Engineer: The target is an anti-sigma factor antagonist: MTFSLNVENESPSRTTLHLHGRLDAQTFNEFDLAMLDVLPGLPEGGTVVLDLSALAYISSAGLRSIAKIRRTMRARNGHTLLLNPQPQVRKVFDIVKAVPLNEVFANAQELDEYLDHMQRQITGDEPASHS

The starting nanobody, numbered sequentially along its chain, is: ELQLVESGGGLVQAGGSLTVSCAASGRGYSNYIMGWSRQAPGKERELVAGISRADRTLYADTVKGRFTISRDNAKNTLYLQMNSLKPEDTAMYYCAAYRIRKGILTVAYWGQGTQVTVSG

Computed backbone of the complex, before any changes:
């Protein structure tokens, strides 16, 4: 329920990963384990595409998972593309680009509390206050 | 079809060590991604260690440096060495075999679990 992954091999040199649900502290390890199996199958110069259209939430753990993929692909002269993030997830990416997180937040927990708050605001995920 | 049976669980004092094992029977053991997950009372099951088909490993941050996953493909056995155990490591530990089928990563088989209890 909280995370699922569909692997689509579009060509020998291009794989699309369709992420659903939440990529967070509870789910990132299963995503990373799958990546240890999937990425070596791509050739030098290959492309991995992350389809984020069904990803509802990302934490700092999820951001680290994506960074690992980017490093792995760059080391092999390849590419990582991120497609169609939902508004709350896009906001997280915007924050990461605009703010030197290690100079603002004391630790990963503090960062995740902030990111969680921002994503909840965007999705309107508040109890009982909506009619 | 693959059957998974865990063993080696028990009661251990904090700071102690324990190794749990998962014996696999059936075909194609080496073709599965393998993992150890744990579930404490009232919590969701979580992956704590995994090993790819090419023997690349990963660990949850909460166990990194303390736990070691390994496997012996000749014996169809998966291991988890647990050192420096803490009370929060108390959980039922499950062996899992993962596969990608029609592009979807799923847990293909679970074992029955072995209980690890850390006192102190």
């Amino acid at each position: 329920m909280t995370f699922s992954l569909n692997v689509e091999n579009e060509s020998p040199s291009r794989t699309t990963l369709h992420l659903h649900g939440r990529l967070d502290a509870q789910t990132f390890n299963e995503f990373d384990l799958a990546m240890l199996d999937v990425l070596p199958g791509l050739p030098e110069g290959g492309t991995v595409v992350l389809d984020l259209s069904a990803l509802a939430y990302i934490s700092s753990a999820g951001l680290r998972s994506i960074a690992k993929i980017r490093r792995t692909m760059r080391a092999r002269n390849g590419h990582t593309l991120l497609l169609n993030p939902q508004p709350q997830v896009r906001k997280v990416f915007d924050i990461v680009k605009a703010v030197p997180l290690n100079e603002v937040f004391a630790n990963a927990q503090e960062l995740d509390e902030y990111l969680d708050h921002m994503q909840r605001q965007i999705t309107g995920d508040e109890p009982a206050s909506h009619s | 079809e693959l059957q998974l049976v865990e063993s080696g669980g028990g009661l251990v004092q904090a700071g102690g060590s324990l190794t749990v094992s998962c014996a696999a029977s059936g075909r194609g053991y080496s073709n599965y991604i393998m993992g150890w997950s744990r579930q404490a009372p009232g919590k969701e099951r979580e992956l704590v260690a995994g090993i790819s088909r090419a023997d690349r490993t990963l660990y949850a941050d909460t166990v990194k440096g303390r736990f070691t996953i390994s496997r012996d493909n000749a014996k169809n056995t998966l291991y988890l060495q647990m050192n420096s155990l803490k009370p929060e490591d108390t959980a039922m530990y499950y062996c899992a075999a993962y596969r990608i089928r029609k592009g979807i990563l799923t847990v293909a088989y679970w074992g029955q679990g072995t209980q690890v209890t850390v006192s102190g």

Analyst: All structures and binding effects discussed here are computed predictions, not measurements.

Engineer: In the first round, does the nanobody with R53E and L105Y gain or lose affinity?

Analyst: It gains predicted affinity and becomes the baseline. In CDR3, Y105 keeps the backbone hydrogen bond to target L5 and the contact with A34, while also packing against L5 and E30 and bonding to the E30 backbone. In CDR2, E53 trades a salt bridge with target D37 for a backbone hydrogen bond, leaving like charges close together, though binder S52 and R56 now engage D37. The larger ring may outweigh that repulsion, but neither replacement is tested alone.

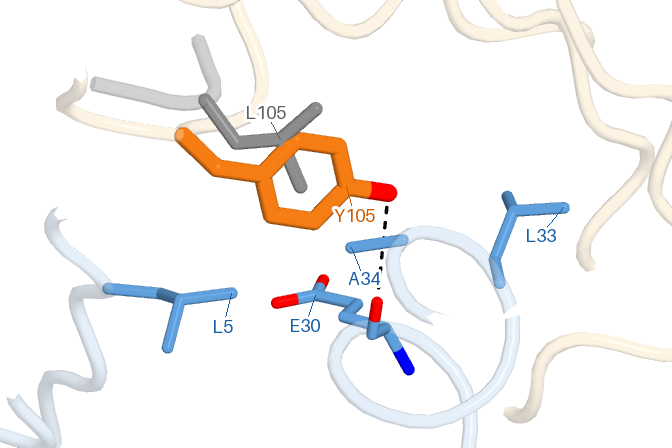
L105Y beside target L5, E30, L33 and A34, with the old side chain gray, the new one orange and target residues blue. Throughout, dashed lines are the polar contacts of just the one model drawn; the discussion ignores those that don't recur across predictions.

Engineer: If we make A54R and Y105I, do we lose affinity?

Analyst: Yes, predicted affinity falls, so the baseline stays. R54 rests against target D37, which alanine only grazes. I105 keeps just the contact with target A34, losing L5 and E30, and the backbone bond to L5 shifts to binder I104. The lost ring contacts plausibly cost more than the arginine adds.

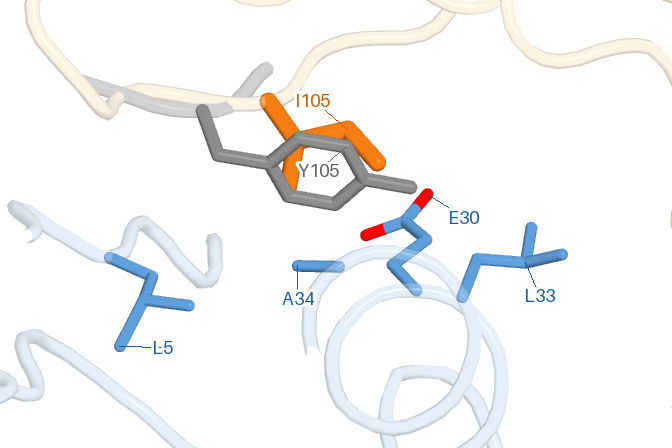
Y105I with target L5, E30, L33 and A34.

Engineer: Do S52R and L58W undermine what the baseline already does well?

Analyst: Yes, severely: the prediction finds no reliable binding arrangement. In the baseline's CDR2, S52 touches target L36 and hydrogen-bonds to D37, while L58 lies against the helical residues D32, L33 and L36. Both replacements are much larger and may crowd that helix.

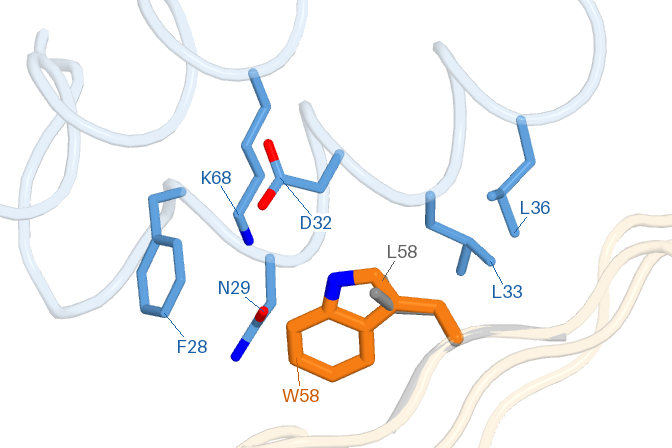
L58W laid onto the earlier design's pose, near target N29, D32, L33 and L36.

Engineer: What's the likely effect of A54F with L58T?

Analyst: Likely a large loss in binding, with no dependable placement of the nanobody. Phenylalanine adds bulk where A54 just brushes target D37, and threonine puts a shorter, polar group where leucine covers target L33 and L36. Either could be responsible.

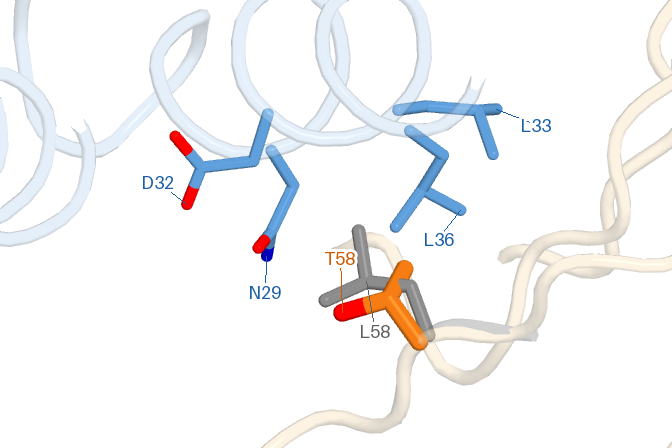
L58T laid onto the earlier design's pose, near target N29, D32, L33 and L36.

Engineer: What do L58V and G103M do to the strength of the complex?

Analyst: They weaken it greatly in the model, leaving its geometry uncertain. Valine is hydrophobic but may not reach the target helix as leucine does. G103 in CDR3 pairs its backbone with target strand residue V7, an arrangement that may rely on glycine's small size and flexibility.

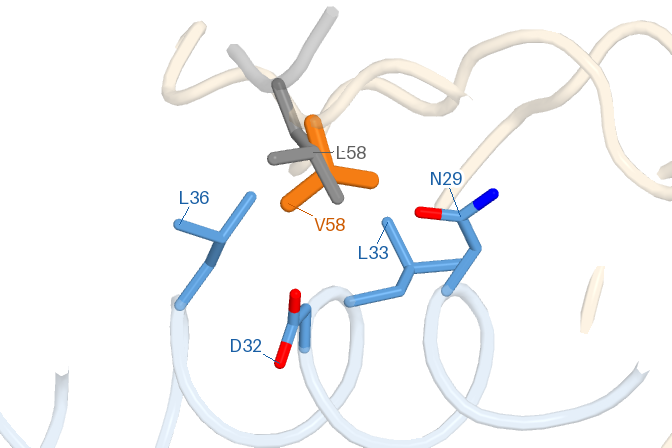
L58V with target N29, D32, L33 and L36.

Engineer: Explain whether the variant with R56G and I104D gains or loses affinity against the baseline.

Analyst: It loses a great deal of predicted affinity, and no clear pose emerges. Glycine removes the CDR2 side chain that lies on target L36 and P40 and salt-bridges to D37. Aspartate brings a charge where I104 lightly meets target S4, L5 and N6. The arginine has more contacts to lose, though the two effects aren't separated.

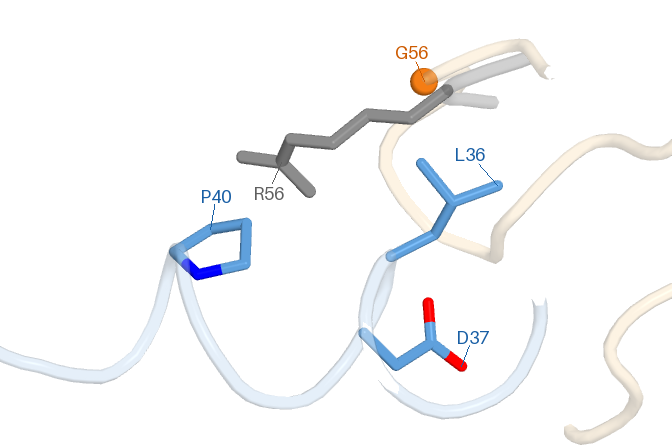
R56G with target L36, D37 and P40.

Engineer: If we make L58N alone, do we lose affinity?

Analyst: Yes, computed affinity falls sharply, and the nanobody has no settled position. Asparagine is close to leucine in size but polar, which suggests that the patch around target L33 and L36 needs a hydrophobic partner. The baseline is still the first round's design.

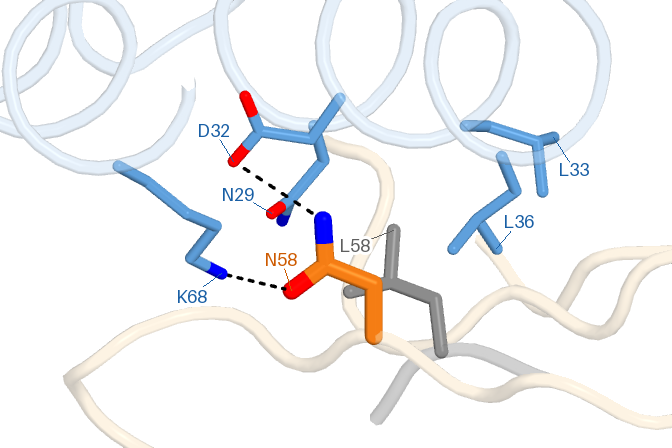
L58N with target N29, D32, L33 and L36.

Engineer: Do I33N and E53R undermine what the baseline does well?

Analyst: No, they are predicted to build on it, and both carry forward. R53 regains its salt bridge with target D37, although binder S52 and R56 give up their bonds to that residue. In CDR1, N33 still touches target L33 and adds a hydrogen bond to its backbone. Swapping repulsion for attraction at D37 is a plausible cause, but the asparagine's share is unknown.

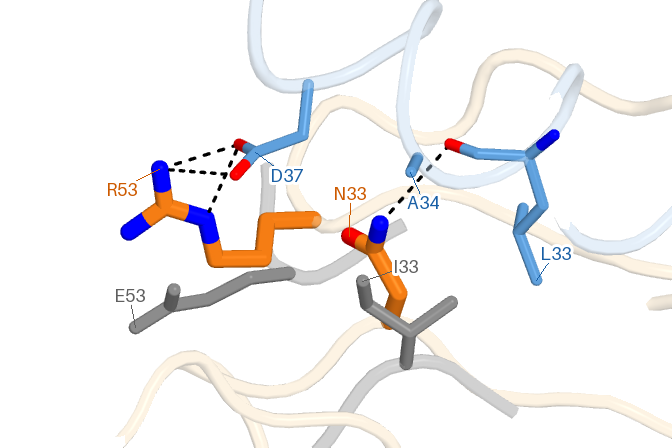
I33N and E53R with target L33, A34 and D37.

Engineer: What's the likely effect of L58Y with Y105I?

Analyst: Likely a heavy loss in binding, without a trustworthy pose. Tyrosine may be too bulky where L58 fits against target N29, D32, L33 and L36. Isoleucine removes the ring that lies on target L5 and A34, so two separate patches are disturbed at once.

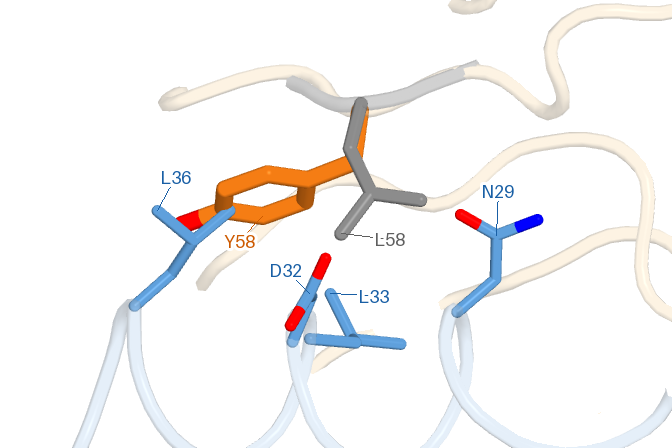
L58Y laid onto the earlier design's pose, near target N29, D32, L33 and L36.

Engineer: What do A54G and Y105L do to the strength of the complex?

Analyst: They are predicted to weaken it greatly, and the binding mode becomes unclear. Leucine gives up the ring against target L5 and A34, while A54 has no consistent contact to lose. Glycine may loosen CDR2, but since the starting design also has L105, the contacts don't explain so large a drop.

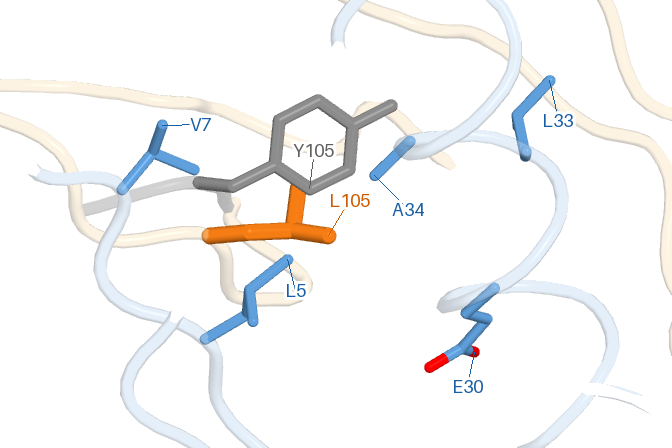
Y105L with target L5, V7, E30, L33 and A34.

Engineer: Does the variant with S52Y and G103Y gain or lose affinity?

Analyst: It loses predicted affinity by a wide margin and cannot be placed reliably. S52 sits against target L36, and G103 makes the backbone bond to target V7. A large ring at either site could hold the two proteins apart.

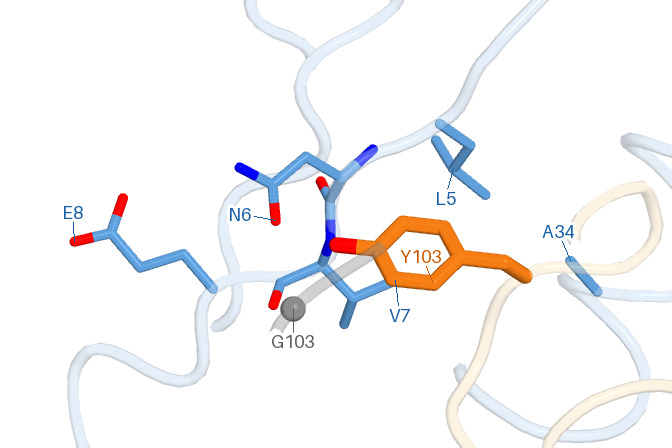
G103Y laid onto the earlier design's pose, near target L5, N6, V7 and E8.

Engineer: If we make G50K, do we lose affinity?

Analyst: Yes, expected affinity falls steeply, with no convincing pose. G50 in CDR2 only skims target L33. A long, charged lysine probably finds too little room beside that hydrophobic residue, so even a position with little contact can be restrictive.

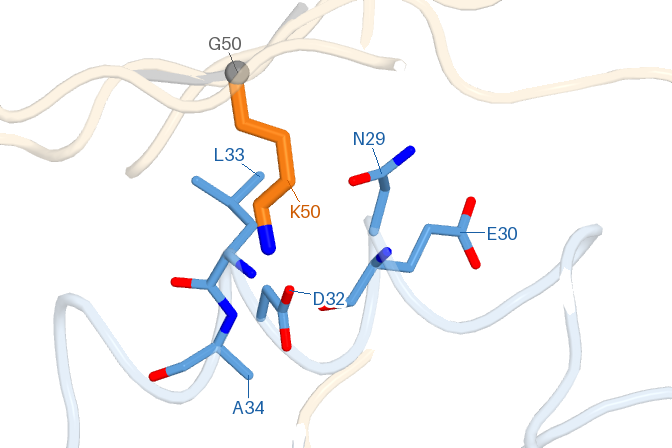
G50K laid onto the earlier design's pose, near target N29, E30, D32 and L33.

Engineer: Does Y98R undermine what the baseline does well?

Analyst: No, it improves predicted binding and joins the baseline. In CDR3, Y98 packs against target E30 and L33 and hydrogen-bonds to E30. Arginine's long side chain keeps that packing and forms a salt bridge with E30, and this charge pairing probably explains the gain. Meanwhile, binder N33 loses its bond to the target L33 backbone and touches D37.

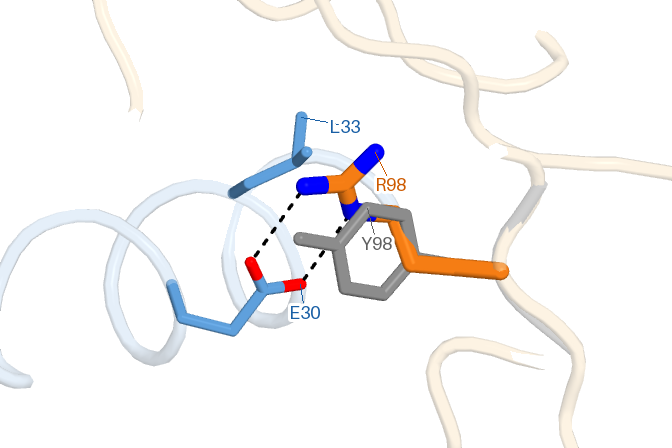
Y98R with target E30 and L33.

Engineer: What's the likely effect of R56T with Y105H?

Analyst: Likely a major loss in binding, with the arrangement unresolved. Threonine probably cannot span target L36 and P40 as arginine does. Histidine keeps a ring, but a smaller, more polar one that may cover target L5, E30 and A34 less well.

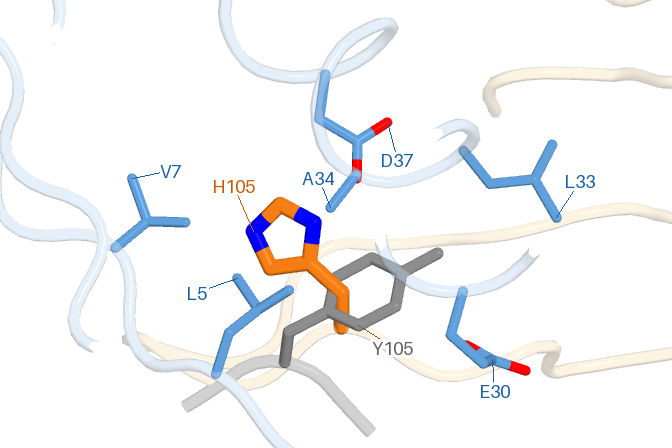
Y105H with target L5, V7, E30 and A34.

Engineer: What do N33G and Y105T do to the strength of the complex?

Analyst: They weaken the modelled complex greatly. G33 loses the contact with target D37. T105 keeps the backbone bond to target L5 but no longer packs against L5, E30 or A34. Binder L58 also lets go of target L36, and R98 stops packing against E30, while R53 gains a backbone hydrogen bond to D37. Backbone bonds apparently cannot make up for so much lost packing.

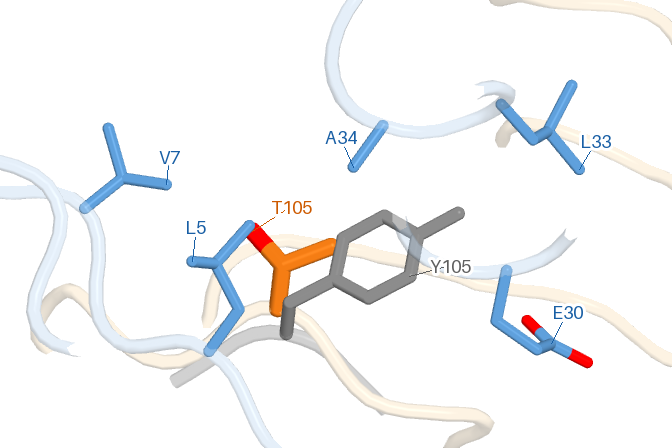
Y105T with target L5, V7, E30, L33 and A34.

Engineer: Explain whether the variant with N33H and I51P gains or loses affinity.

Analyst: It loses much of its predicted affinity, and no firm pose appears. Histidine adds bulk where N33 meets target D37. I51 hardly reaches target L33, so any harm from proline more likely comes from distorting the CDR2 backbone. Neither replacement is kept.

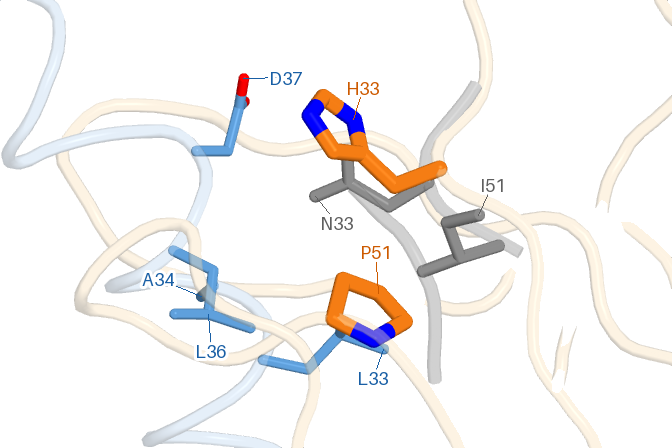
N33H and I51P laid onto the earlier design's pose, near target L33, A34, L36 and D37.

Engineer: If we make T57I, do we lose affinity?

Analyst: No, predicted affinity is about the same, and the baseline keeps T57. Either side chain at this CDR2 position only grazes target L36, which may be why the swap matters little. Elsewhere, binder N33 gains a hydrogen bond to target D37, and L58 loses contact with target L36.

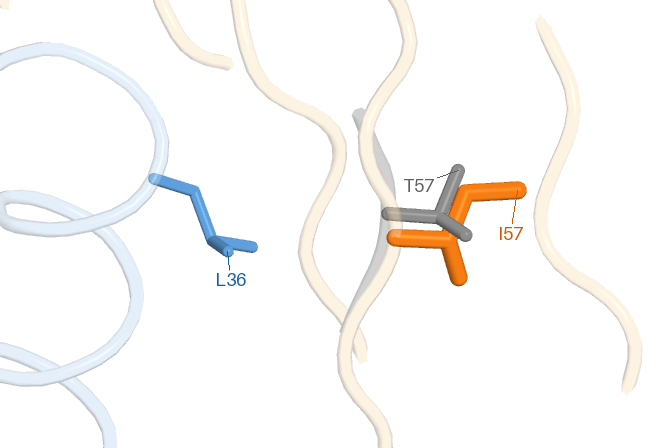
T57I with target L36.

Engineer: Do N33I and T106S undermine what the baseline does well?

Analyst: No, the prediction has them building on it, and both are kept. I33 packs against target L33 as well as D37, and binder R53 adds packing and a backbone hydrogen bond to D37. Position 106 in CDR3 makes no steady contact either way. Better hydrophobic cover of target L33 is a reasonable explanation, though serine could help indirectly.

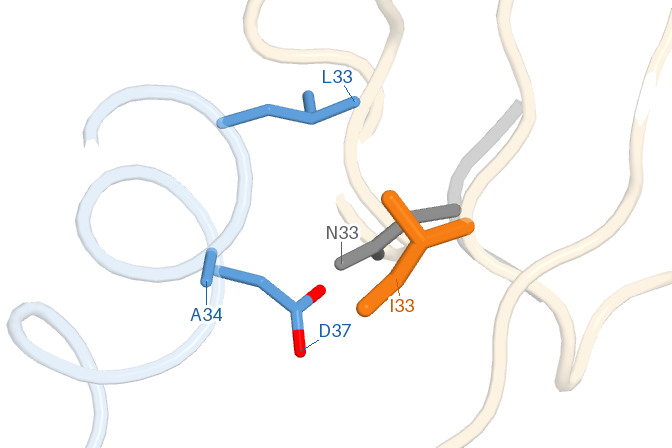
N33I with target L33, A34 and D37.

Engineer: Which design is best overall?

Analyst: The one from that round, which is predicted to bind far better than the start. With I33 and R53 restored, it differs only by Y98R, L105Y and T106S: ELQLVESGGGLVQAGGSLTVSCAASGRGYSNYIMGWSRQAPGKERELVAGISRADRTLYADTVKGRFTISRDNAKNTLYLQMNSLKPEDTAMYYCAARRIRKGIYSVAYWGQGTQVTVSG

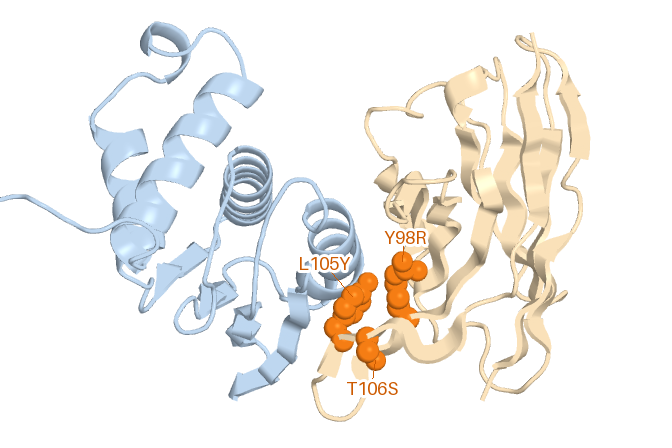
The whole final complex, with the target pale blue, the binder pale orange and side chains that differ from the start as orange spheres.

Engineer: What does this target want from a binder?

Analyst: The predictions favor hydrophobic cover for its helix, flanked by positive charges. Binder I33, framework L47 and L58 gather around target L33, while R98 and R53 pair with target E30 and D37, and the long R56 reaches target L36 and P40. Along the target strand, they favor backbone pairing from G103 to V7 and from Y105 to L5, with binder I100 against V7 and the tyrosine ring spanning strand and helix.

They disfavor lysine at binder position 50 and asparagine at 58. Every other variant that replaces L58, R56 or Y105, or enlarges S52 or G103, also fares worse, though always with a second replacement that may share the blame.